# Substitutions in a nanobody against a Streptomyces niveus DUF6415 protein

The target is a DUF6415 family natural product biosynthesis protein from Streptomyces niveus.

Target sequence: MHRQSGGLDSLTLQLRGHVNLLIAELEQAMQQSEDLRAVAGIGEARRRVSGGPSALGPMRHAQCLARSTVALCAHLGRLAVSV

Starting nanobody: QVQLVESGGGLVQAGGSLRLSCAVSGRTSSITPSGWFRQAPGKEREFVAGIRWKNGKTYVADSAKGRFTISRDNAKNSVYLQMDSLKPEDTALYYCAAAVRRPLPNTGGSYWAIYWGQGTQVTVSS

Co-folded model of the target and the binder:
């Protein structure tokens, strides 16, 4: 792959930060009750943040992190409404 | 350590029914929120149905509403997925999942950890 890694690396770092913040917010929202869908999403997101792009390549890895961000936001919105 | 063992998968014709079972065992099996996910070839794992262990409230993905019913048997520490009106689109590896509340080591807080079974194959022929 003949891409410059600087911009993609910066985006990946930002996405990792966003995912970690969303995980923390979701865990706080679920202190009193659980949502299995959100718990699974957190588990997947933790693995993606801890891992690198080895099998998928850096572009697909960033896409997976972005998908986790969207999914975790949706879970957080759903939990906020179910008060 | 929580262990989950799925059973009940198989080959069935469209319109047919299957009942999946998941035996939950381990230190925290008595009160464990649990449910089912599935993964078709080339697709991401997706949620199917869940049950809140404490109050028994169920929730089901839109694709399964009206066709799939989740239930539990506390005496057997088991969770079930009754799948009716099966479609070829339901063909997937079905995973049982259970969530366990675990402490955070350096705080008074806690978090939900998820455990997975090995999966049981459901194949719906047209």
């Amino acid at each position: 792959m003949h891409r410059q890694s600087g911009g993609l690396d910066s985006l990946t770092l930002q996405l990792r930060g966003h995912v970690n913040l969303l995980i923390a917010e979701l865990e706080q929202a679920m202190q009193q009750s659980e949502d299995l869908r959100a718990v699974a999403g957190i588990g997947e997101a933790r693995r993606r943040v801890s891992g690198g792009p080895s099998a998928l390549g850096p572009m697909r890895h960033a896409q997976c992190l972005a998908r986790s961000t969207v999914a975790l936001c949706a879970h957080l919105g759903r939990l906020a409404v179910s008060v | 350590q929580v262990q989950l063992v799925e059973s009940g998968g198989g080959l069935v014709q469209a319109g047919g029914s299957l009942r999946l079972s998941c035996a939950v065992s381990g230190r925290t099996s008595s009160i464990t929120p649990s449910g089912w996910f599935r993964q078709a070839p080339g697709k991401e794992r997706e949620f199917v149905a869940g049950i809140r262990w404490k109050n028994g409230k169920t929730y089901v993905a839109d694709s399964a509403k009206g066709r799939f019913t989740i239930s539990r048997d506390n005496a057997k520490n088991s969770v079930y997925l009754q799948m009716d009106s099966l479609k070829p689109e339901d063909t997937a590896l079905y995973y049982c999942a259970a969530a366990v509340r675990r402490p955070l080591p350096n705080t008074g807080g806690s978090y939900w950890a998820i455990y997975w079974g090995q999966g049981t194959q459901v194949t719906v022929s047209s």

Numbering runs sequentially along each chain, not by an antibody scheme, and residues belong to the nanobody unless marked as the target's. Every structure and effect on binding here is computed, not measured.

The site is largely helical, with a hydrophobic patch at target Leu36, Val39 and Ala40, beside a loop carrying target Glu34 and Asp35. Initially, framework Phe37 and Trp116 cover the patch together with Trp112 and Ile114 of the CDR3 loop. Pro33 in CDR1 and Arg52 in CDR2 meet target Glu34.

## Gly35Arg and Ala97Ser

Together, Gly35Arg and Ala97Ser are predicted to be very harmful. Gly35 in CDR1 and Ala97 in CDR3 originally graze target Leu36, and the candidate has no reliable bound structure. Arginine may be too large for the space glycine leaves.

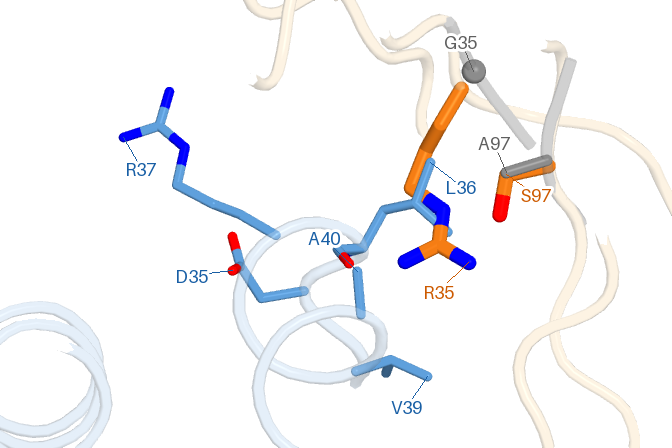
Gly35Arg and Ala97Ser overlaid on the earlier pose near target Leu36 and Val39, with old side chains gray, new ones orange and target residues blue. Dashes in these pictures mark polar contacts in a single prediction; the text counts only contacts that most of the models share.

## Tyr111Leu and Ile114His

The CDR3 pair Tyr111Leu and Ile114His is predicted to be harmful. Leu111 rests against target Arg46, which tyrosine only brushes, and His114 keeps isoleucine's contacts with target Val39 and Ala40. Although other contacts form, Pro33 leaves target Glu34. A polar ring may suit the hydrophobic patch poorly.

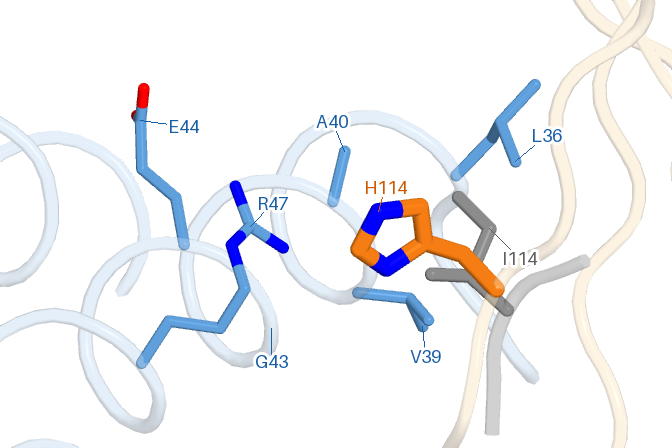
Ile114His beside target Leu36, Val39 and Ala40.

## Pro33Tyr and Arg52Lys

Combining Pro33Tyr with Arg52Lys is predicted to be very harmful. Both original residues engage target Glu34, arginine through a salt bridge and a hydrogen bond to its backbone. The candidate cannot be placed with confidence, perhaps because both contacts are disturbed at once.

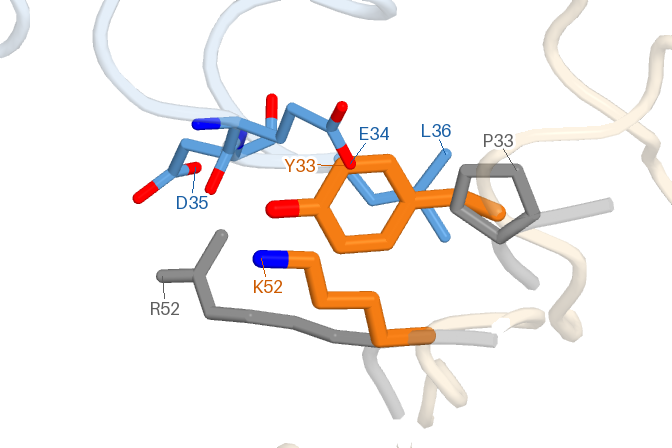
Pro33Tyr and Arg52Lys with target Glu34, Asp35 and Leu36.

## Ser34Trp and Arg52Tyr

A harmful effect is predicted for Ser34Trp with Arg52Tyr. Despite its bulk, Trp34 in CDR1 only skims target Leu36, as serine does. Tyr52 lies against target Glu34 and hydrogen-bonds to target Asp35, but these contacts may not repay the loss of arginine's salt bridge.

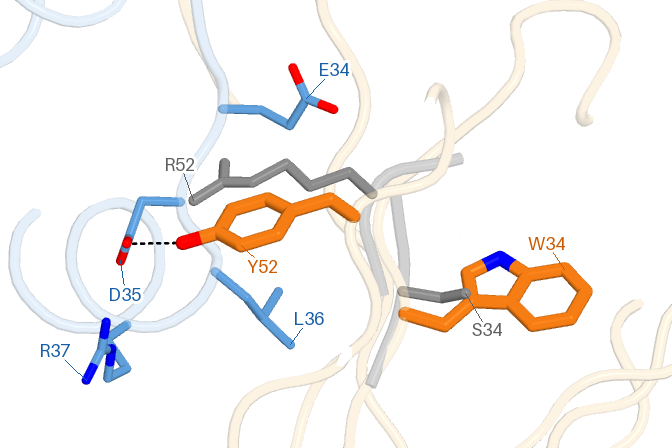
Arg52Tyr and Ser34Trp near target Glu34, Asp35 and Leu36.

## Gly35Arg and Ile114Val

Gly35Arg, now paired with Ile114Val, is predicted to be very harmful. Valine shortens a side chain that covers target Val39 and Ala40, and no dependable complex emerges. The same outcome with two different partners casts suspicion on Arg35, without isolating it.

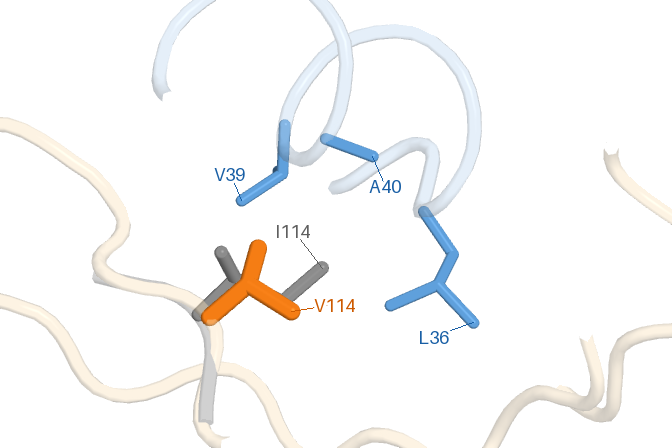
Ile114Val overlaid on the earlier pose by target Leu36, Val39 and Ala40.

## Tyr59Lys and Arg101Phe

The candidate carrying Tyr59Lys and Arg101Phe makes changes predicted to be harmful. Tyr59 in CDR2 hydrogen-bonds to the backbone of target Leu36, while Arg101 in CDR3 brushes target Glu27, Met30 and Gln31. Neither replacement holds a steady contact, which plausibly explains the cost.

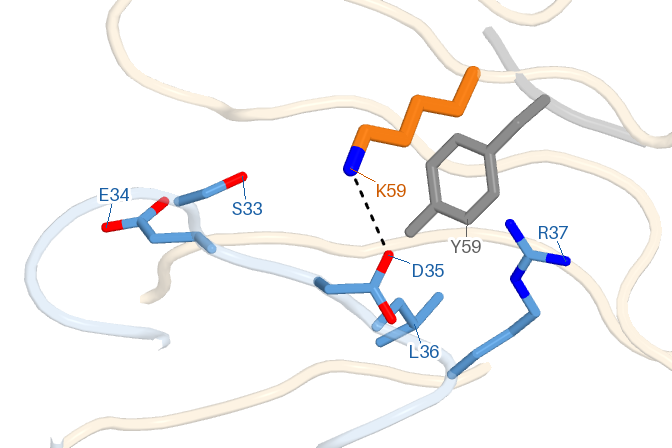
Tyr59Lys near target Asp35, Leu36 and Arg37.

## Ser110Gly and Tyr111Trp

In CDR3, Ser110Gly and Tyr111Trp are predicted to be harmless, leaving the design about level. Trp111 settles against target Glu27 and Gln31, bonding to the former through its backbone, while Gly110 stays peripheral. Arg101 and Gly109 also gain hydrogen bonds, so the contacts do not explain the lack of benefit. The starting nanobody remains the best design so far.

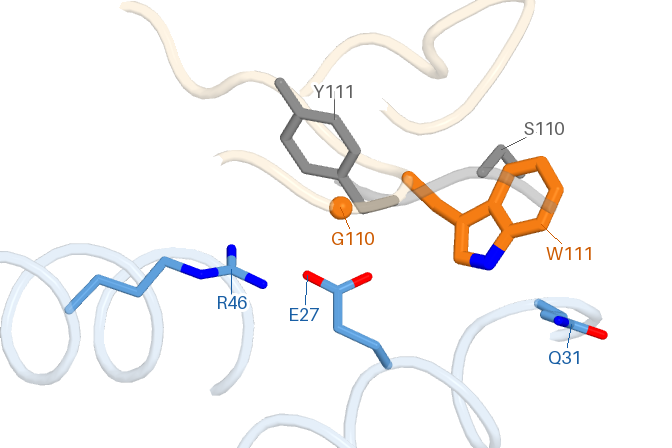
Tyr111Trp and Ser110Gly with target Glu27, Gln31 and Arg46.

## Ser30Gly and Pro33Ser

In CDR1, Ser30Gly and Pro33Ser are predicted to be helpful. Proline simply rests against target Glu34, whereas serine can donate a hydrogen bond and forms one with it. Thr32 also reaches that glutamate, and Trp112 exchanges a hydrogen bond to target Met30 for one to target Arg46.

Position 30 has no lasting contact either way, making Ser33 the likelier contributor, though glycine could reshape the loop. Both substitutions are carried forward.

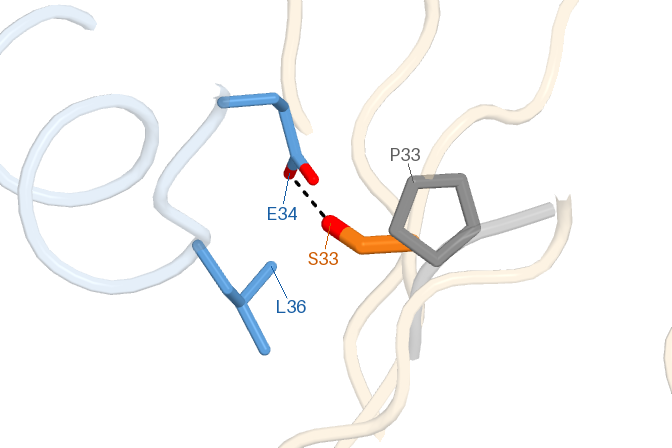
Pro33Ser beside target Glu34 and Leu36.

## Thr32Lys and Ser110Lys

Adding Thr32Lys and Ser110Lys is predicted to be helpful. Their own contacts change little: Lys32 in CDR1 still leans on target Glu34, and Lys110 grazes target Glu27. Elsewhere, Arg101 gains a salt bridge to target Glu27, Ser33 fits closely against target Glu34, and Trp112 recovers its bond to the backbone of target Met30.

Extra positive charge may complement these acidic parts of the site. Both lysines join the best design so far.

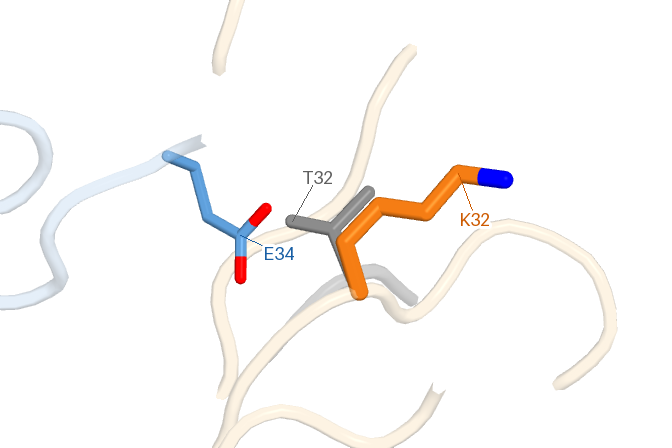
Thr32Lys next to target Glu34.

## Ser33Ile and Gly35Ala

Ser33Ile with Gly35Ala is predicted to be very harmful. Isoleucine lacks serine's hydroxyl for bonding to target Glu34, and alanine adds a methyl group near target Leu36. With no trustworthy bound structure, crowding remains only a possible explanation.

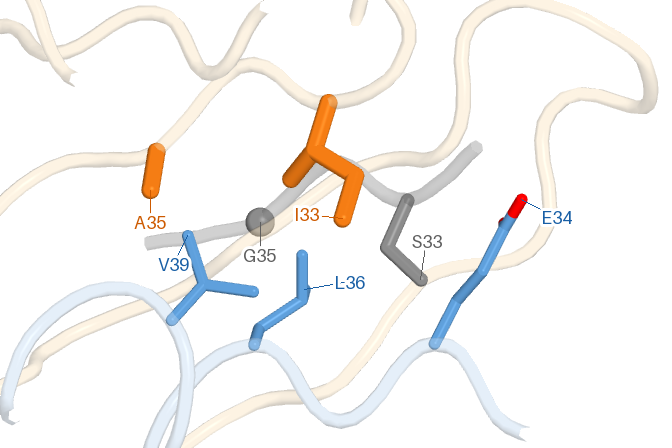
Ser33Ile and Gly35Ala with target Glu34, Leu36 and Val39.

## Ser33Asn and Ala99Phe

A very harmful effect is predicted for Ser33Asn with Ala99Phe. Ser33 engages target Glu34, and Ala99 in CDR3 sits against target Val39. The candidate finds no convincing placement, suggesting that one or both sites lack room for the larger replacements.

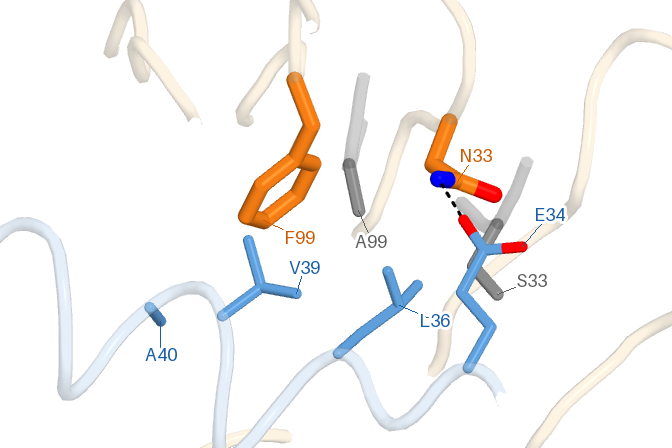
Ser33Asn and Ala99Phe near target Glu34, Leu36 and Val39.

## Ser33Lys and Arg52Glu

Introducing Ser33Lys and Arg52Glu is predicted to be very harmful. Both original residues hydrogen-bond to target Glu34, and their replacement leaves the complex uncertain. Glu52 probably repels the acidic loop, and a lysine at 33 does not rescue the design.

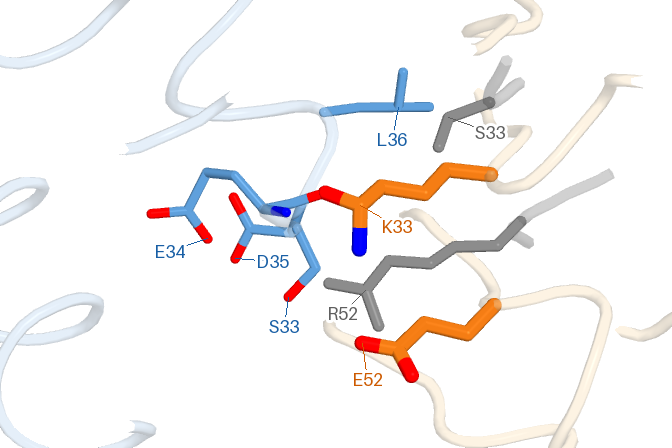
Ser33Lys and Arg52Glu by target Glu34 and Asp35.

## Arg52Lys and Trp112Leu

Arg52Lys and Trp112Leu are jointly predicted to be harmful. Lys52 keeps the bond to the backbone of target Glu34 and adds one to target Ser33, but loses the salt bridge. Leu112 retains its backbone hydrogen bonds, yet gives up packing against target Glu27 and Glu34 and the bond to target Met30. Salt bridges from the nanobody's Glu44 and Arg101 also vanish. Preserving charge and hydrophobicity seems insufficient when shape changes.

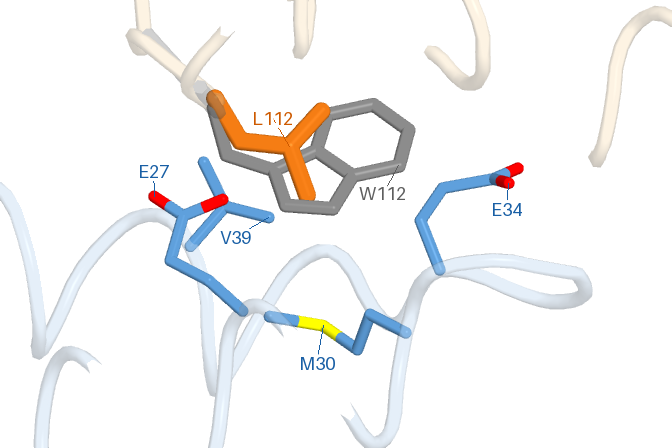
Trp112Leu among target Glu27, Met30, Glu34 and Val39.

## Gly35Pro and Tyr111Leu

For Gly35Pro with Tyr111Leu, the predicted effect is very harmful. In the best design so far, Tyr111 lies against target Arg46 and Gly35 skims target Leu36, but the candidate has no reliable arrangement. Leu111 allows a modelled complex in an earlier candidate, so proline's backbone constraint is the stronger suspect.

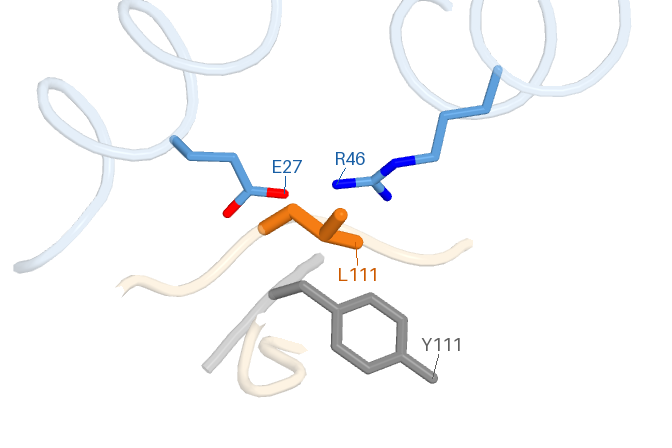
Tyr111Leu overlaid on the earlier pose near target Glu27 and Arg46.

## Ser33His and Ala113Lys

Pairing Ser33His with Ala113Lys is predicted to be very harmful. His33 touches target Glu34 and Leu36 but lacks serine's hydrogen bond, while Lys113 in CDR3, like alanine, only grazes target Val39. Lys32, Tyr59 and Trp112 all lose contacts, suggesting that added bulk shifts the interface.

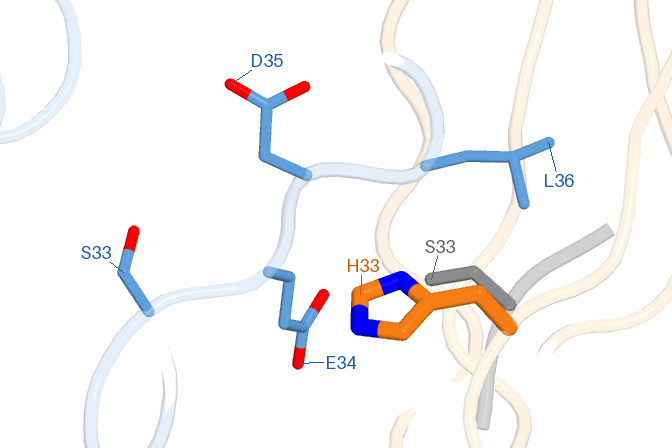
Ser33His beside target Glu34, Asp35 and Leu36.

## Gly30Asn and Ile114Thr

Gly30Asn and Ile114Thr are predicted to be very harmful. Gly30 has no steady target contact, whereas Ile114 covers target Val39 and Ala40. The candidate's placement is uncertain. Smaller, polar threonine may cover the patch poorly, though a change in CDR1 shape is also possible.

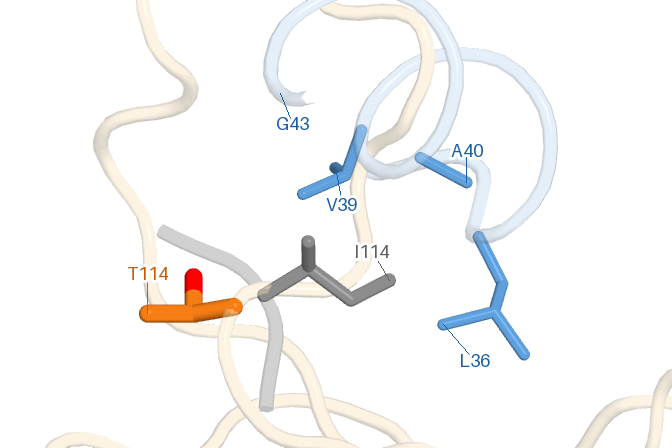
Ile114Thr overlaid on the earlier pose by target Leu36, Val39 and Ala40.

## Ala113Ile and Ile114Leu

The hydrophobic pair Ala113Ile and Ile114Leu is predicted to be harmful. Ile113 still only brushes target Val39, Leu114 still covers target Val39 and Ala40, and Phe47 gains contact with target Leu36. These contacts do not explain the decline.

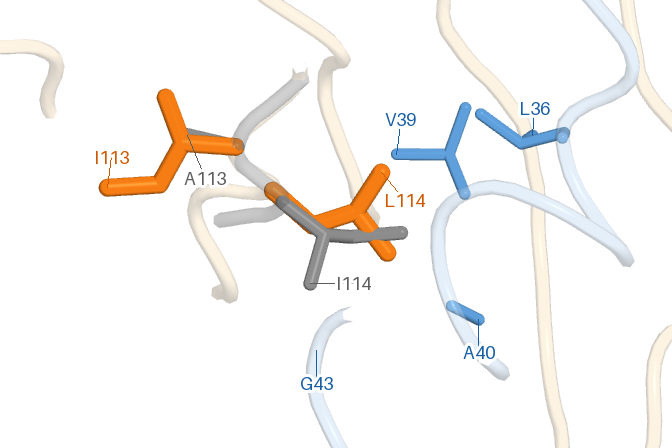
Ile114Leu and Ala113Ile near target Leu36, Val39 and Ala40.

## The design with Ser30Gly, Thr32Lys, Pro33Ser and Ser110Lys

The best design overall carries Ser30Gly, Thr32Lys, Pro33Ser and Ser110Lys. Together they are predicted to be very helpful relative to the start, and the interface is modelled with moderate confidence.

Final nanobody: QVQLVESGGGLVQAGGSLRLSCAVSGRTSGIKSSGWFRQAPGKEREFVAGIRWKNGKTYVADSAKGRFTISRDNAKNSVYLQMDSLKPEDTALYYCAAAVRRPLPNTGGKYWAIYWGQGTQVTVSS

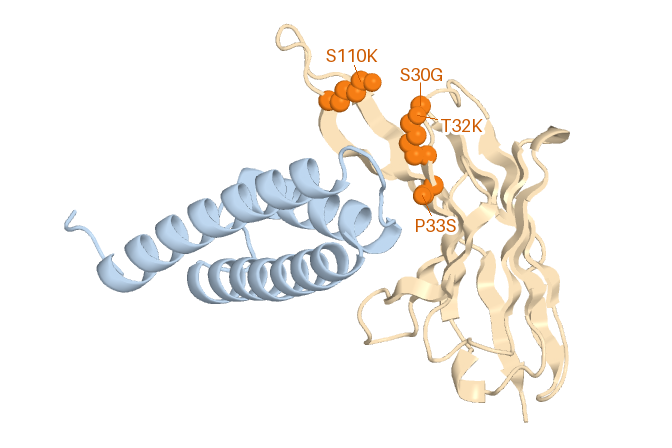
The whole final complex, with the target pale blue, the nanobody pale orange and side chains that differ from the start as orange spheres.

## What this target wants from a binder

Because substitutions come in pairs, preferences at single positions are inferences. Around target Glu34, the predictions favor a small hydrogen-bond donor at 33 and arginine at 52. They also favor lysines at 32 and 110 together, near target Glu34 and Glu27, with Arg101 pairing with the latter.

On the helical surface, the favored design keeps the broad ring of Trp112, hydrophobic Ile114 and small Ala99 against target Val39. Aromatic Phe37, Phe47 and Trp116 add packing and Glu44 pairs with target Arg67, though none of these is varied. Tyr59 supplies a hydrogen bond to the target backbone.

The predictions argue for keeping glycine at 35, and against enlarging 33, 99 or 113 or replacing Arg52, Trp112 or Ile114, even with chemically similar residues.